Target, ribulose-phosphate 3-epimerase from Chloroflexota: MVSEARVLIAPSVLSANFADLGREVRAVTDAGADLIHVDIMDGLFVPAISFGEVVVDAIRANTDVPLNIHLMIQEPETLLSTFAKVESDQILVHAEACGHLHRTVCRIKDKGNQVGVAINPGTPLSAVEDVLPLLDMVMICR

Starting design, a 65-residue minibinder: MEAFVIAAFDVGPVRRALQEERLPRFADEDDEIVRRVVELAEERGLEPTPVRSDDSVMIQLRRRQ

The two are predicted to dock like this:
Amino acid sequence: MVSEARVLIAPSVLSANFADLGREVRAVTDAGADLIHVDIMDGLFVPAISFGEVVVDAIRANTDVPLNIHLMIQEPETLLSTFAKVESDQILVHAEACGHLHRTVCRIKDKGNQVGVAINPGTPLSAVEDVLPLLDMVMICR
Amino acid sequence: MEAFVIAAFDVGPVRRALQEERLPRFADEDDEIVRRVVELAEERGLEPTPVRSDDSVMIQLRRRQ
């Protein structure tokens, strides 16, 4: 008998009604969401700004499930104390945004977090090749 | 554990996603970068599991025991 793995469901906060965020976070948690997917955008790595630590703290106060935090920010290593402070959370950084990808990955792992690397369309596989054995996940953006 | 990111933040879509009984499958073979990441991970002794979401593919990597 082949063992089957269950897919974890991670609704994206970007689709939430931010005028009622706390209630919406509690609602998806109560509905059985396994993770909350959180996109952090800095307006430098990507041409939009999403939200920062204040909003993430509000999300965390309204759920007991881990956050899956996608850091779309330039040099994310400088903000790990801000965004990688809860060991149960999963942290994704972009290969294109890290001056020292291997070091950044190791620092996330040293904090106890699961770590992933995201790559944008057009970024070659070689960008993640050397760190691949260290990762828990790879995200291929479309 | 494999994560499926849904581009919705609402009870209905979450409940529908949770009711899916099928195991996640590898992304369609026409997604070359996904296929190459899977192949590289297997060469390195990892067990990759890709899950296609609306805007991305998340490839969970597990170490072989």

The site centred on two strands of the target, L8–P11 and M137–C141, and the helices and loops beside them. In the starting design, the binder's first strand paired with the former through backbone hydrogen bonds, and its third strand paired with the latter. The binder's first helix lay near target V28 and A31, and its second lay across target L125, L132 and I140. All structures and binding outcomes here were computed, and none was measured. Each mutant was made from the working design, the best one up to that point, and compared with it.

M1→S with I33→E was predicted to be highly damaging, and the starting design was kept. Binder M1 had rested on target L8, while I33, in the second helix, had sat among target I119, L125 and I140. Both changes put polar side chains at greasy spots, but the mutant could not be placed reliably on the target, so their effects could not be separated.

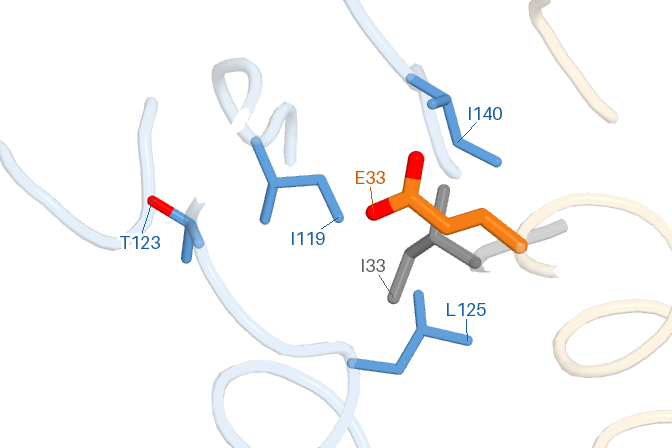
I33→E near target I119, L125 and I140, with the old side chain in gray, the new one in orange and target residues in blue. Each close-up shows one of several predicted models, with close polar atoms joined by dashes; the text goes by what most predictions agree on, which may be fewer bonds.

D31→W together with V34→F was also predicted to be severely damaging. Binder D31 had formed a salt bridge with target R142 from a loop, and V34 had touched target I140 from the second helix. No dependable binding arrangement emerged. Losing the charge pair or crowding the surface with aromatic rings could each have contributed.

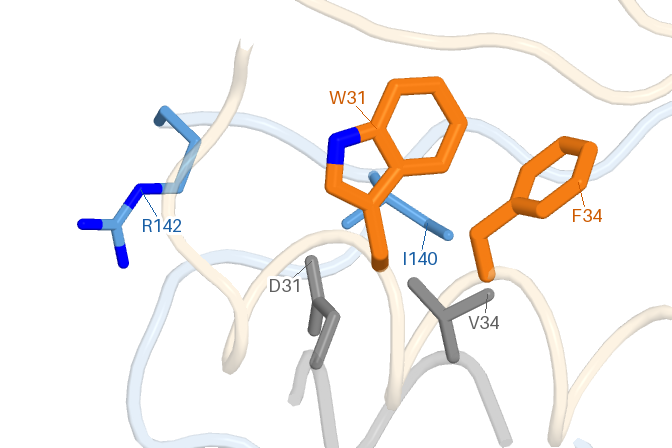
V34→F and D31→W with target I140 and R142.

The pair E2→P and V11→P was predicted to be advantageous and entered the working design. Near the binder's N-terminus, P2 preserved the backbone hydrogen bond to target L8. In the first helix, P11 still met target A27 but no longer A31, and binder M1 gained contact with target R6. Proline restricts the backbone and often suits the start of a helix, so stiffening may have helped, though neither change was tested alone.

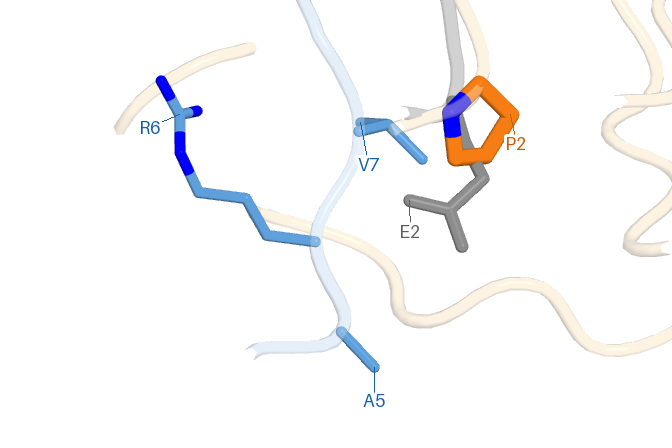
E2→P beside target A5, R6 and V7.

A7→N was predicted to be advantageous and was carried forward. In the loop after the binder's first strand, A7 had by then only grazed target S15, whereas N7 hydrogen-bonded to it through the backbone. Binder R63 also gained a hydrogen bond to the backbone of target L135. Asparagine readily adopts turn conformations and may have settled the loop against the target.

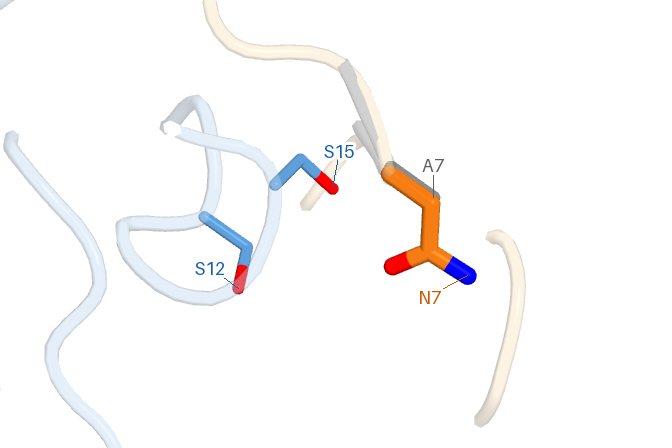
A7→N with target S12 and S15.

M1→S and I33→E, tried again on this working design, were predicted to be highly damaging. Binder S1 still touched target L8 but lost R6, and E33 only skimmed target L125 and I140, where isoleucine had fitted snugly. Farther away, binder V51 left target V7 and binder Q60 lost its hydrogen bond to target D136. The interface had loosened in several places, and either change could have been responsible.

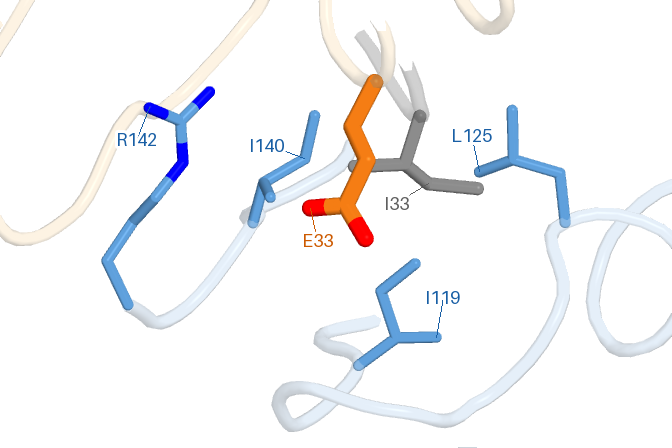
I33→E with target I119, L125, I140 and R142.

Combining A3→I with I33→E was predicted to be tolerated, with no clear gain, and was not adopted. In the binder's first strand, A3 had hardly reached target L8 and L35, while I3 pressed against both and against M137. Binder E33 kept target I140 but lost L125. Glutamate at 33 was therefore not always costly. The added hydrophobic contact may have offset it, or M1→S may have caused most of the earlier damage.

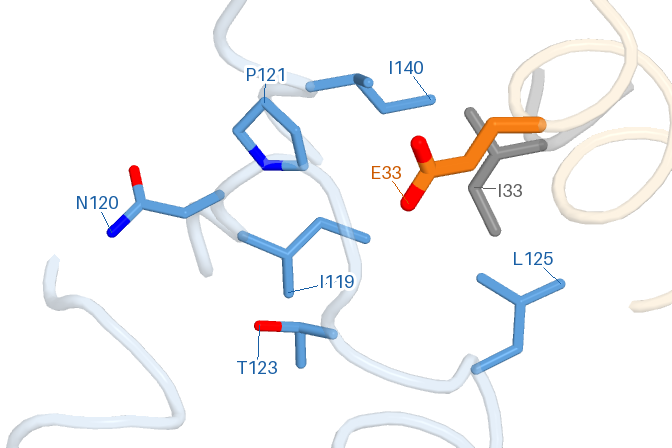
I33→E with nearby target residues, including I119, L125 and I140.

For I6→K, the predicted effect was severely damaging. Binder I6 had ended the first strand, hydrogen-bonding through its backbone to target A10 and S12 and resting its side chain on P11. K6 merely brushed target S15. The binder shifted, with its P50 taking the place of P2 as backbone partner to target L8. A charged, flexible side chain probably could not hold this end of the strand as the branched hydrophobic one had.

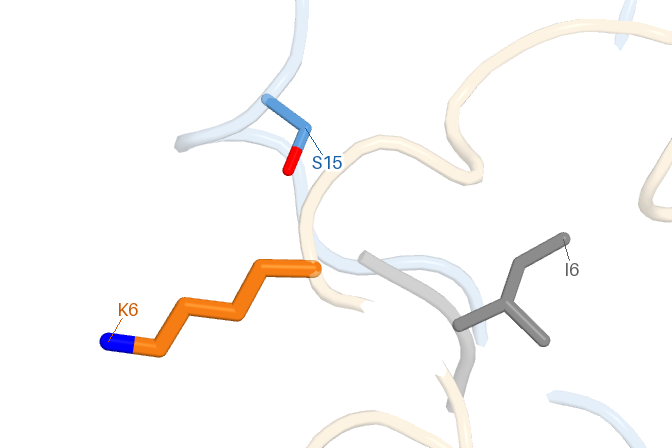
I6→K near target S15, with the previous binder superimposed on the new pose.

L18→F with D31→S was predicted to be strongly damaging. In the binder's first helix, L18 had touched target I9 and G32, whereas F18 touched R6 and G32. Binder position 31 made only marginal contact before and after. Binder M1 and P2 both lost their hold on target L8. The larger ring may have displaced the N-terminus, although a contribution from the serine could not be excluded.

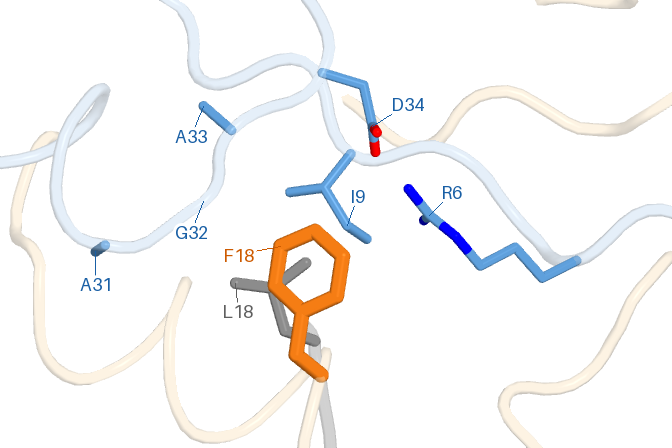
L18→F among target residues including R6, I9 and G32.

P2→L plus R22→D was predicted to be damaging. Binder L2 kept the backbone bond to target L8 and added contacts with A5 and V7, while the loop residue at 22 lost its faint contact with target A5. Binder M1 moved from target R6 to Q90 and M137, and binder Q60 lost its bond to target D136. The new contacts may not have made up for the loss of proline's rigidity or the charge reversal.

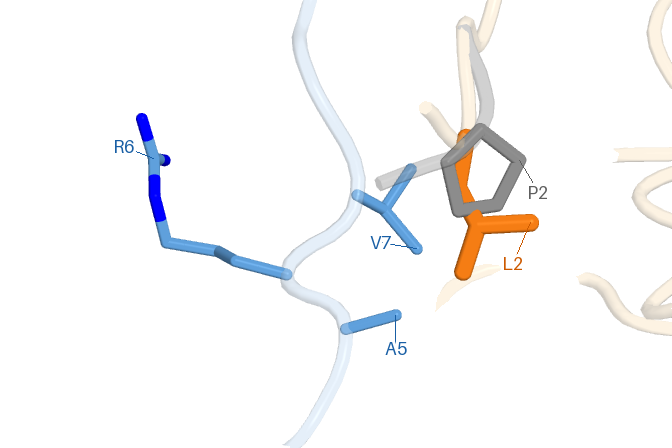
P2→L with target A5, R6 and V7.

The mutant carrying P2→M and L61→Y was predicted to be highly damaging. Binder P2 had bonded to target L8, and L61, in the third strand, had nestled against target L132, L135 and D136 while pairing with the D136 backbone. The mutant's placement was too uncertain to interpret. Tyrosine may have been too large for that hollow, but the proline had been removed as well.

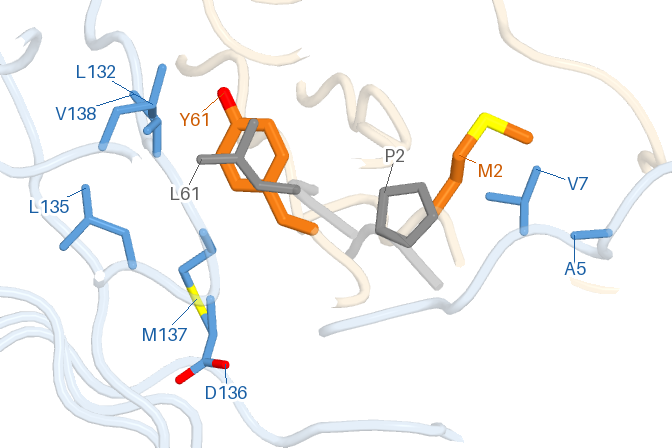
L61→Y and P2→M with target residues including A5, V7, L132, L135 and D136.

A8→E with R63→P was predicted to be tolerated, leaving the working design as it was. Binder loop position 8 stayed at the fringe of target P11, S12 and S15. At the end of the third strand, proline gave up R63's hydrogen bonds to the backbone of target P133, L134 and L135, but also removed a positive charge near target K109. These effects may have cancelled, or both may have been minor.

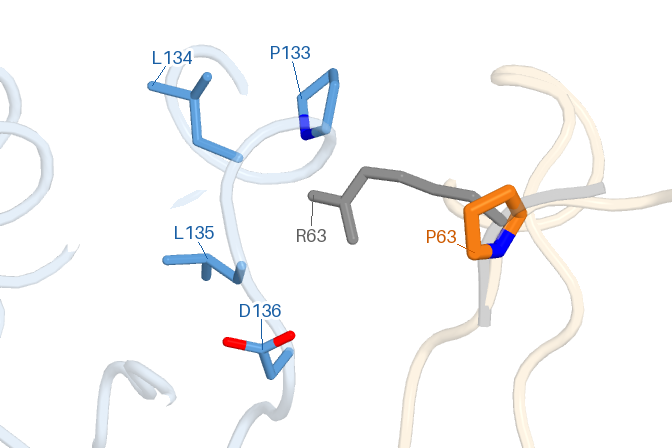
R63→P beside target P133, L134, L135 and D136.

V37→S was likewise predicted to be tolerated and was not retained. In the binder's second helix, valine had touched target L125 and V138, and serine reached only L125. Binder L61 gained contact with target M137. The position apparently accepted a smaller, polar side chain, perhaps because its hydrophobic neighbours held the helix in place.

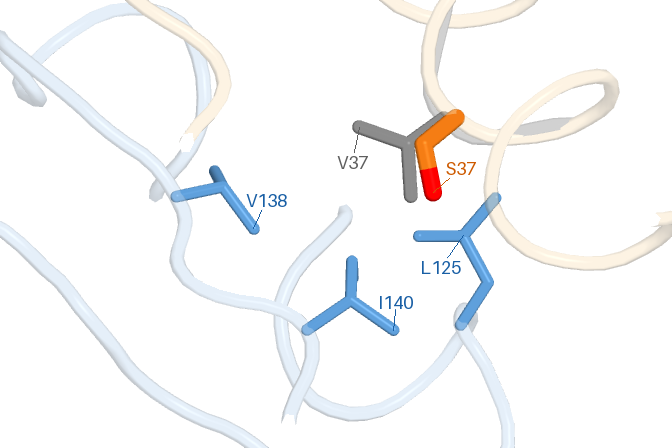
V37→S with target L125, V138 and I140.

V51→K together with D55→A was predicted to be advantageous, and both joined the working design. In the binder's second strand, K51 touched target V7 as valine had, and in the following loop A55 kept the backbone bond to target R142. The gains lay elsewhere: binder R22 met target R6, and binder L23 formed a backbone hydrogen bond with target A5. The target's N-terminal segment seemed better held, but the local contacts did not show why or which change mattered.

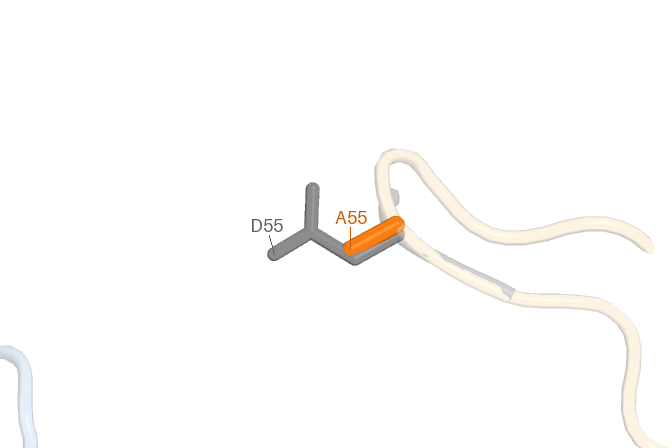
D55→A, with no target residue close enough to be drawn.

A3→I with V37→L was predicted to be severely damaging. Binder A3 had lain just within reach of target L8 and L35, and V37 had sat on target L125 and V138. No trustworthy pose was obtained. Since I3 had been accepted in an earlier mutant, and so had a small serine at 37, crowding by the longer leucine was the likelier explanation.

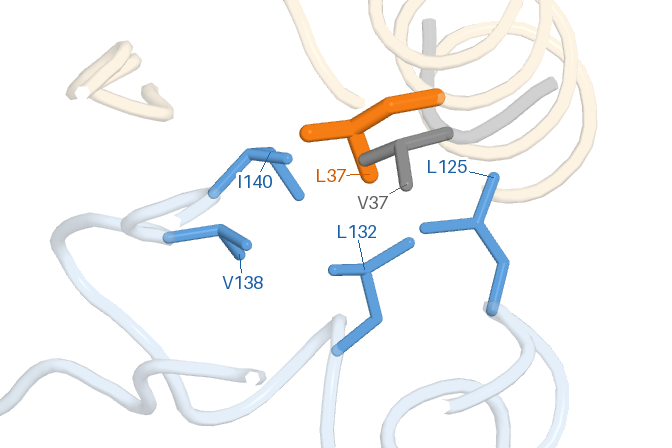
V37→L with target L125, L132, V138 and I140.

Pairing F4→L with V37→L was also predicted to be highly damaging. Binder F4 had covered target V7 and I9 while its backbone paired with L8 and A10, and V37 had met target L125 and V138. The binder again lacked a reliable placement, so the loss of the ring could not be distinguished from the added bulk at 37.

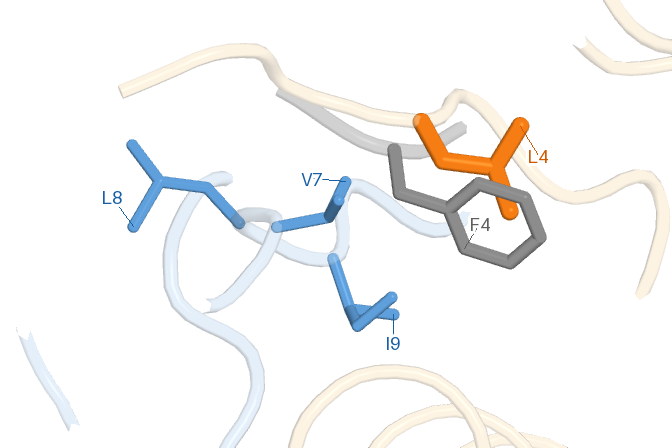
F4→L with target V7, L8 and I9.

On its own, F4→L was predicted to be strongly damaging. Leucine retained the contacts with target V7 and I9 and the backbone bonds to L8 and A10. However, binder L23 lost its hydrogen bond to target A5 and its contacts with A5 and V7. The broad phenyl ring may have supported the target's N-terminal segment in a way that leucine could not.

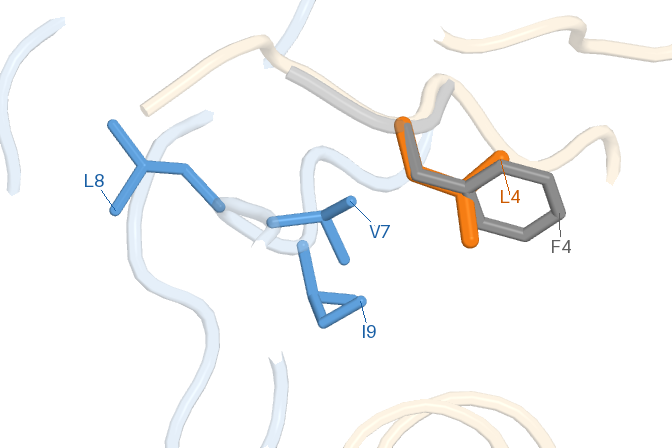
F4→L beside target V7, L8 and I9.

The prediction for M1→S with V37→L was again severely damaging. Binder M1 had touched target L8, and V37 had touched target L125 and V138, but the mutant gave no credible complex for comparison. Each change had appeared only in mutants that fared poorly, and neither had been tested alone.

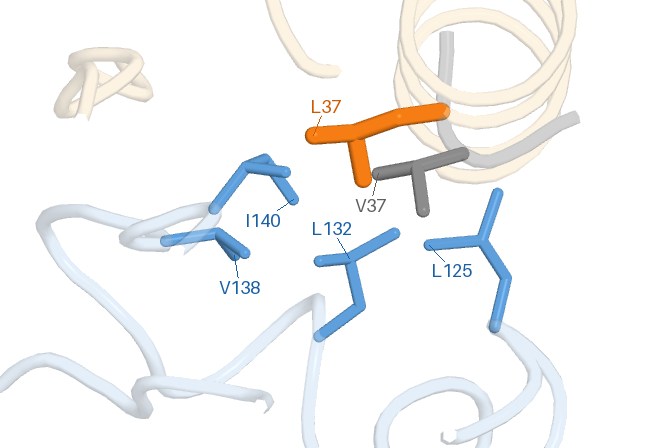
V37→L near target L125, L132, V138 and I140.

L40→M with R52→Y was predicted to be highly damaging. In the binder's second helix, M40 met target L125, E129 and L132 just as leucine had. In the second strand, Y52 removed a positive charge near target R142 and hardly touched that residue. Binder R22 and L23, however, lost their contacts with target R6 and A5. The contacts at the changed positions did not explain the decline.

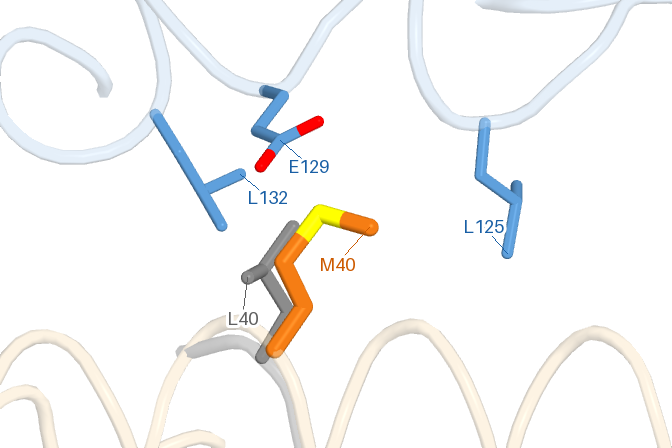
L40→M with target L125, E129 and L132.

The best design carried E2→P, A7→N, V11→P, V51→K and D55→A. It had a confidently modelled interface and was predicted to be highly advantageous relative to the start.

Best design: MPAFVINAFDPGPVRRALQEERLPRFADEDDEIVRRVVELAEERGLEPTPKRSDASVMIQLRRRQ

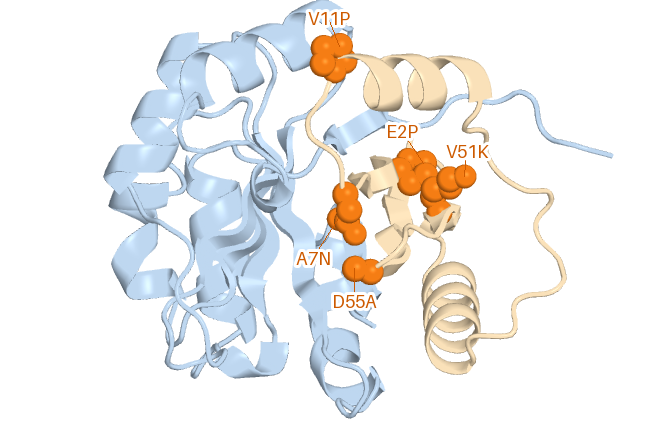
The whole complex, with the target in pale blue, the binder in pale orange and side chains that differ from the start as orange spheres.

For this target, the predictions favored a binder that paired with both exposed strands, using its residues 2–6 along target L8–S12 and 55–61 along target D136–R142. The clearest side-chain preferences were aromatic F4 over leucine against target V7 and I9, hydrophobic I6 over lysine against target P11, and N7 over alanine beside target S15. The prolines at 2 and 11 were favored as a pair, as were K51 and A55, which came with a closer hold on the target's N-terminal segment.

Hydrophobic side chains carried much of the remaining modelled interface. Binder F9, never varied, lay against target P11, V13, V25 and V28, while binder I33, V34, V37, L40 and L61 covered the patch formed by target L125, L132, V138 and I140. Position 37 accepted valine or serine, and binder positions 8 and 63 appeared permissive.

Besides F4→L and I6→K, the predictions argued against M1→S, V37→L, replacing P2, and new aromatic rings at binder positions 18, 31, 34, 52 and 61, although all of these were seen only alongside other changes.